# A nanobody against a glutaredoxin domain-containing protein

A phenylalanine sits on a helix of the target, a eukaryotic glutaredoxin domain-containing protein, beside a methionine and a polar loop. This patch is where the nanobody is modelled to dock. All structures here are predicted, and all outcomes come from computed assessment of the interface, not from measurement.

Target sequence: MGSSQSSATSSSSANMKDFINGQISANKIVVFSKSYCPYCTKTKQLFAQPEYKALNPVVHELDKMGDGPAIQAELLAMSGQRTVPSVWIGGTFLGGNSETQAAHKDGSLQSKLGLN

Starting nanobody: QVQLQESGGGLVQPGGSLRLSCAASGFTGGLGIMGWFRQAPGKEREFVAASGVYGGTTNYADSVKGRFTISTDNAKNTVYLQMNSLNSGDTAVYYCAAGRPLREWSDFRKNPDYWGQGTQVTVSS

Predicted structure:
């Protein structure tokens, strides 16, 4: 019997979750996106504004990735929402485009990011 | 340390078939993509085929479409390359390659994160 750290099947989805959590925790703004999605475009345009752009938003275009479907399935399990954009602020799920735009308009997005 | 162990290479006659296997071990952050590249003598290493490890999408070089099939067994963190209708142009060292999660196809095809040692496939009469 080798190490208890074997790369067995039960750890493969846990490894995906751990990787996604690492990305979400390491970056103040993370957007999971599909390049053809109009709502994703609106979210990316919001984060291109100077105050947010300075925080180096990270965008992952799932339609351009071989593991995109698996990532989206894990995001559903983590957040309860299947759809893109999937927006994560300071390690916490914010929502999609509607929730992100609303948080921008009422100032709570800026507060979560330490901008005001 | 991520290690990629290839097997299944060998000598085969034209028109024949081979199945390559590659098992990944030693990873803690997960793998998103696994696949194959090959390098013939005197040529640059070229992409052959790759697949999302947990299912998802596949990607093939034009030169192997219809003849090669990639598949995965995520329970064993293993990728397979079924090579049919082999010809002398398929003679090469075949390298297993893997990518971390969230790698775009274009990035993986240019510079995968991990490489195996390679296995020789020789197609000769």
């Amino acid at each position: 019997m080798g190490s208890s750290q074997s790369s067995a099947t039960s750890s493969s989805s846990a490894n995906m979750k751990d990787f996604i959590n690492g990305q979400i925790s390491a970056n103040k703004i993370v957007v999971f996106s599909k390049s053809y999605c109009p709502y994703c475009t609106k979210t990316k345009q919001l984060f291109a504004q100077p105050e947010y752009k300075a925080l180096n938003p990270v965008v992952h275009e799932l339609d351009k990735m071989g593991d995109g479907p698996a990532i989206q399935a894990e995001l559903l399990a983590m957040s309860g929402q299947r759809t893109v954009p999937s927006v994560w602020i300071g390690g916490t799920f914010l929502g999609g485009n509607s929730e992100t735009q609303a948080a921008h308009k009422d100032g709570s997005l800026q507060s979560k990011l330490g901008l005001n | 340390q991520v290690q990629l162990q290839e097997s299944g290479g060998g000598l085969v006659q034209p028109g024949g078939s081979l199945r390559l296997s590659c098992a990944a071990s030693g990873f803690t952050g997960g793998l998103g993509i696994m696949g194959w590249f090959r390098q013939a003598p005197g040529k640059e290493r070229e992409f052959v085929a790759a697949s999302g490890v947990y299912g998802g999408t596949t990607n093939y070089a034009d030169s192997v479409k219809g003849r090669f099939t990639i598949s995965t067994d995520n329970a064993k963190n293993t990728v397979y390359l079924q090579m049919n209708s082999l010809n002398s142009g398929d003679t090469a060292v075949y390298y297993c390659a893997a990518g971390r999660p969230l790698r775009e196809w274009s990035d993986f095809r240019k510079n995968p994160d991990y490489w195996g040692q390679g296995t020789q496939v020789t197609v000769s009469s």

Numbering runs sequentially along each chain and follows no antibody scheme. The target's phenylalanine is F19, in a helical stretch with S12, N15 and M16, and its loop runs from K64 to D67.

In the starting nanobody, which is the initial running best, Y54 of CDR2 lies against the target's S12 and M16. In CDR3, P101 and L102 meet the target's F19, while E104 and W105 follow its loop.

## Design 1: E104S and P112A

Together, E104S and P112A are strongly disfavored by the calculation. In CDR3, E104 rests against the target's K64 and M65, whereas P112 has no lasting contact. With both replaced, the model cannot place the nanobody reliably, and this design alone cannot say which change is responsible.

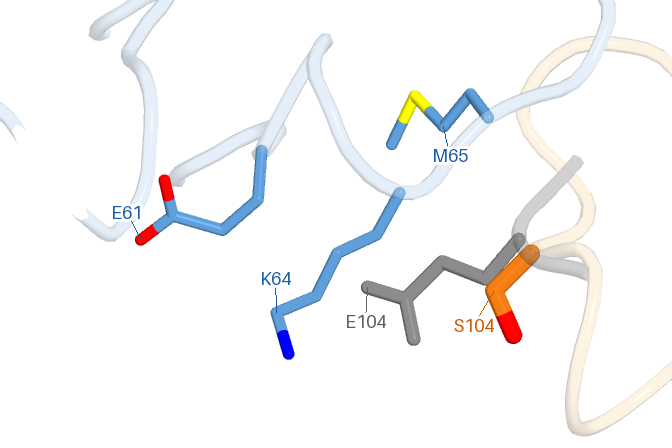
E104S near the target's E61, K64 and M65, with the old side chain in gray, the new one in orange and target residues in blue. Dashes in these pictures mark polar contacts in a single prediction; the text goes by what most predictions agree on, which may be fewer bonds.

## Design 2: E104S

The calculation strongly disfavors E104S on its own, too. Docking is again uncertain, so this change is enough to do the damage. Serine probably lacks both the reach and the negative charge that suit glutamate to the target's K64.

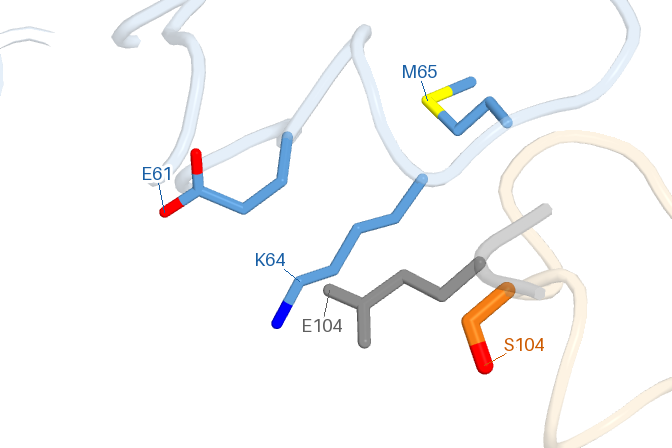
E104S beside the target's E61, K64 and M65.

## Design 3: G32Y

G32Y, in CDR1, is heavily disfavored. The glycine only grazes the target's D67, and with tyrosine no dependable docking emerges. The ring may find no room, or the loop may need glycine's backbone freedom.

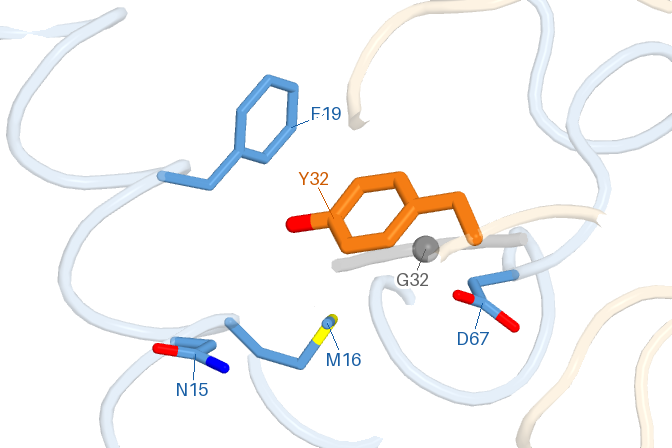
G32Y with the target's N15, M16, F19 and D67.

## Design 4: G56K

G56K, in CDR2, is favored by the calculation and becomes the running best. The glycine brushes the target's G66 and P69, and the lysine is just as lightly engaged with G66 and D67.

The nanobody shifts, however. The backbones of V53 and Y54 now hydrogen-bond to the target's D67, and Y54 also bonds to its N15. In exchange, I33 leaves the target's G66, and L102 gives up its backbone bond to D67. The benefit plausibly comes from this reseating, perhaps helped by a positive charge near the aspartate.

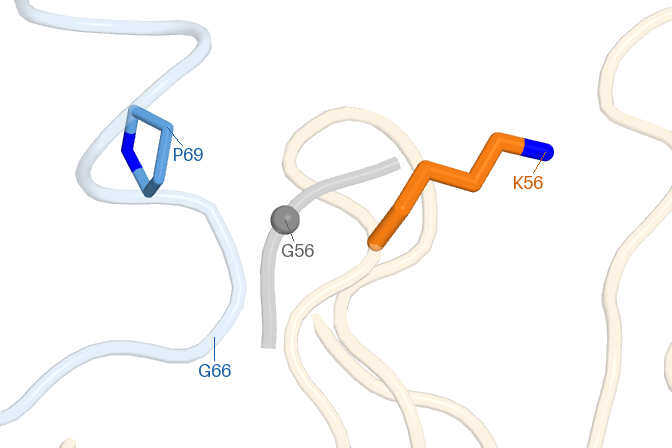
G56K near the target's G66 and P69.

## Design 5: E104Q

The calculation disfavors E104Q. Glutamine keeps roughly the shape of glutamate and still lies against the target's K64. Since the contact survives, the missing negative charge is the likely cost.

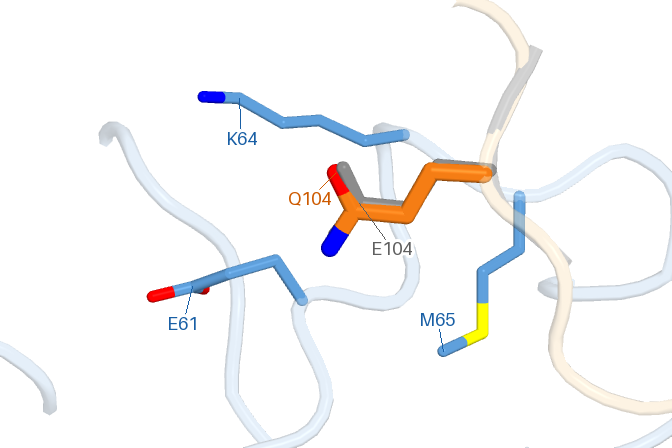
E104Q alongside the target's E61, K64 and M65.

## Design 6: L102I

L102I is sharply disfavored. In the running best, this CDR3 leucine nestles among the target's Q23, H60, M65 and I71, but with isoleucine the complex cannot be modelled with confidence. The two are equally large, so the trouble may be isoleucine's branch at the beta carbon, close to the backbone.

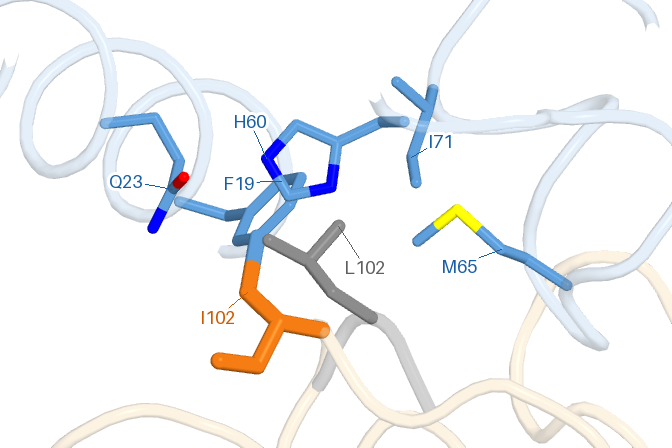
L102I among the target's F19, Q23, H60, M65 and I71.

## Design 7: L31V

L31V leaves the calculation essentially unmoved and is not kept. This CDR1 leucine skims the target's F19 and D67, and the shorter valine makes no persistent contact. Those glancing touches appear to matter little.

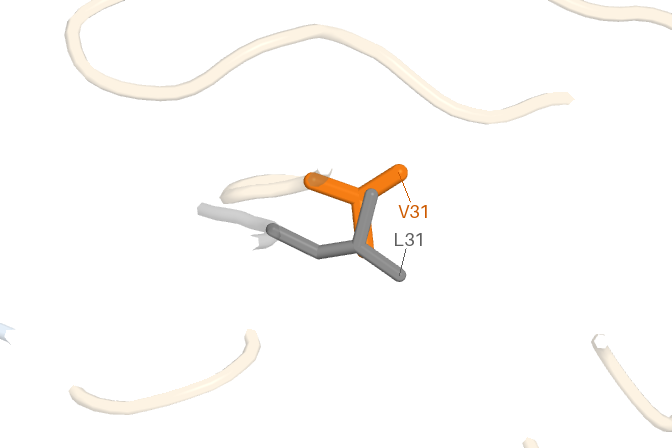
L31V, with no target residue close enough to be drawn.

## Design 8: Y54F

Y54F, in CDR2, is disfavored by the calculation. Tyrosine spans the target's S12, N15, M16, F19 and D67, with a hydrogen bond to N15. Phenylalanine retains only M16 and D67, including the backbone bond to the latter. The hydroxyl seems to hold the ring against the polar part of the helix.

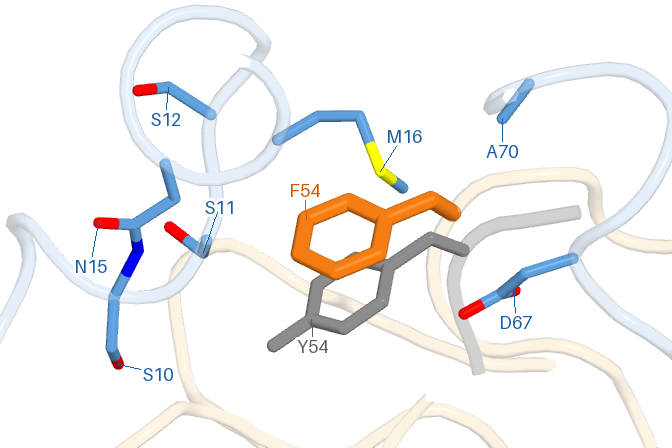
Y54F with nearby target residues, including S12, N15, M16 and D67.

## Design 9: T57F

The calculation also disfavors T57F. The CDR2 threonine hydrogen-bonds to the backbone of the target's G66 and rests on P69. With phenylalanine the nanobody docks differently, and the ring meets the target's D18, N21 and G22. A small polar residue apparently suits the original spot better than a bulky aromatic one.

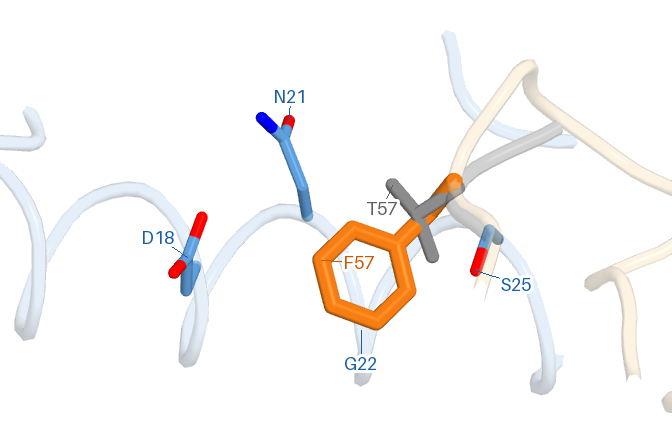
T57F near the target's D18, N21, G22 and S25, with the old binder laid onto the new pose.

## Design 10: G30H and N111D

The pair G30H and N111D is favored, and both pass into the running best. In CDR1, histidine turns glycine's faint touch on the target's F19 into real packing, although Y54 loses its packing against the target's N15. Position 111, in CDR3, has no regular target contact before or after. Ring-to-ring contact is a plausible source of the gain, but the two changes are not separated here.

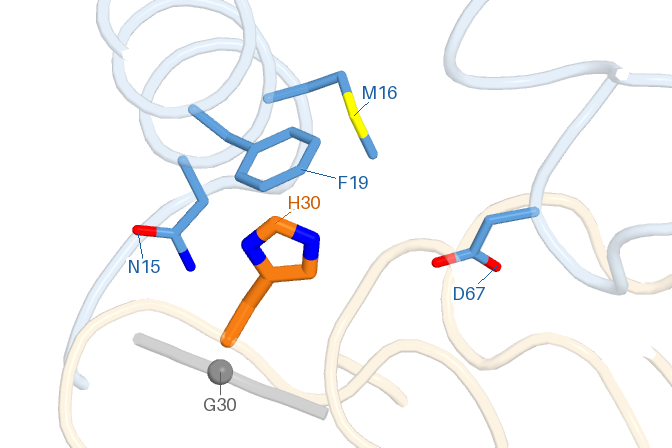
G30H beside the target's N15, M16, F19 and D67.

## Design 11: P101I

P101I is disfavored by the calculation. Isoleucine keeps this CDR3 proline's contact with the target's F19 and adds M16. Elsewhere, T57 loses its backbone hydrogen bond and packing with the target's G66, and L102 comes away from F19. Proline's rigid ring may be positioning the surrounding interface.

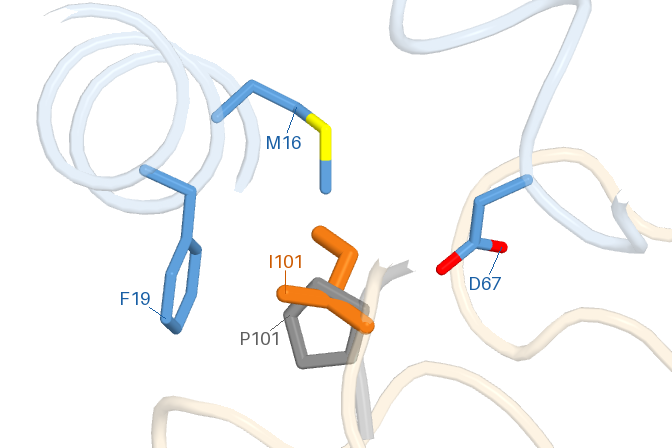
P101I with the target's M16, F19 and D67.

## Design 12: L102V

The calculation strongly disfavors L102V. Leucine here contacts the target's F19, Q23, H60 and M65, while valine leaves the docking unresolved. Like isoleucine, valine is beta-branched, which supports the idea that this shape fits poorly.

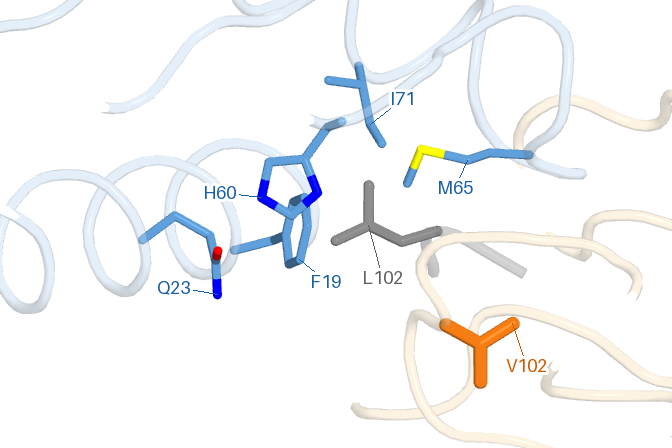
L102V among the target's F19, Q23, H60, M65 and I71.

## Design 13: L102D

L102D is strongly favored by the calculation and becomes the running best. Of leucine's partners on the target, aspartate keeps only F19, dropping Q23, H60 and M65. The nanobody's H30 moves off F19 and onto M16, Y54 regains its packing on N15, and W105 loses M65.

These contacts do not readily explain so large a gain. Aspartate, like leucine, branches at the gamma carbon, so it may preserve a loop shape that isoleucine and valine disturb, while letting the other loops settle against the helix.

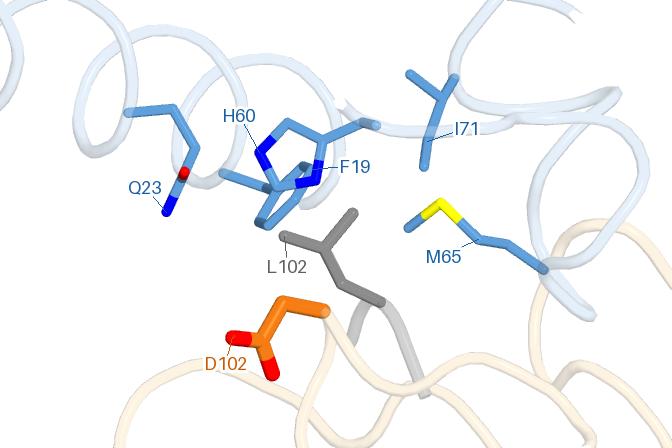
L102D with the target's F19, Q23, H60, M65 and I71.

## Design 14: P101E

P101E is heavily disfavored. Proline sits against the target's F19, but glutamate finds no stable partner. The nanobody shifts, and H30 loses the target's N15 and M16. As with isoleucine, giving up proline's rigidity may unsettle the interface, and a charge is also a poor match for an aromatic face.

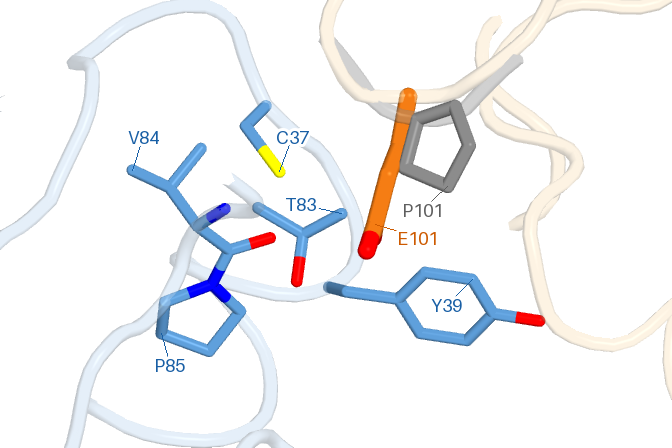
P101E near the target's C37, Y39, T83, V84 and P85, with the old binder laid onto the new pose.

## Design 15: H30G and E104S

Combining H30G with E104S is strongly disfavored by the calculation. Glycine gives up histidine's contacts with the target's N15 and M16, while serine still touches K64 but carries no charge. E104S is already damaging alone in the starting nanobody, so this result cannot establish what H30 is worth.

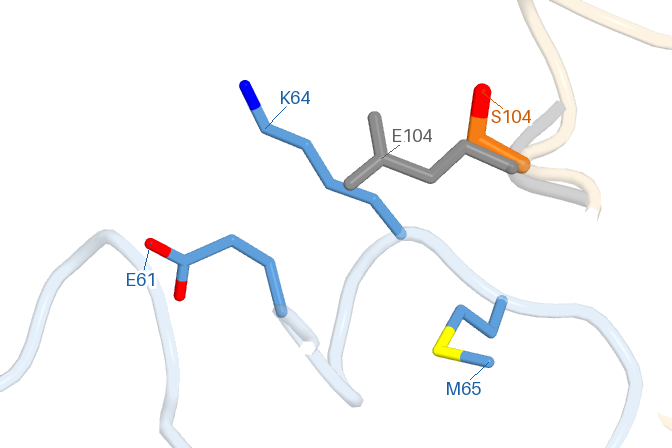
E104S next to the target's E61, K64 and M65.

## The overall best

Design 13 is the overall best, carrying G30H, G56K, L102D and N111D. The calculation strongly favors it over the start, and its interface is predicted with confidence.

Final nanobody: QVQLQESGGGLVQPGGSLRLSCAASGFTGHLGIMGWFRQAPGKEREFVAASGVYGKTTNYADSVKGRFTISTDNAKNTVYLQMNSLNSGDTAVYYCAAGRPDREWSDFRKDPDYWGQGTQVTVSS

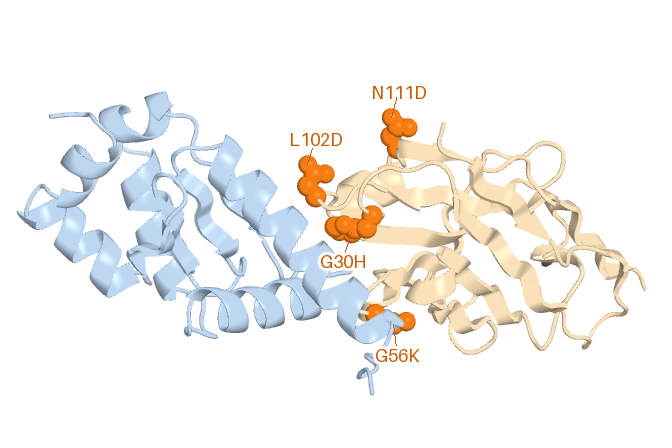
The whole final complex, with the target in pale blue, the binder in pale orange and side chains that differ from the start as orange spheres.

## What this target wants from a binder

Along the target's helix, the predictions favor a tyrosine at binder position 54, covering S12 and M16 and hydrogen-bonding to N15. Against the target's F19 they favor proline at 101 and aspartate at 102. Histidine at 30 adds contact with N15 and M16, though its benefit is seen only together with N111D.

Along the target's loop, they favor offering D67 backbone hydrogen bonds from binder residues 53 to 55, an arrangement that begins to form with lysine at 56. A small polar threonine at 57 suits the target's G66 and P69. The target's K64 is best met by a negatively charged glutamate at 104, with the untested W105 bonding to its backbone.

The predictions argue against beta-branched residues at 102, neutral replacements at 104, bulky rings at 32 or 57, and losing either the hydroxyl at 54 or the proline at 101. Broader hydrophobic contact is not reliably favored: shape, charge and hydrogen bonding appear to count for more.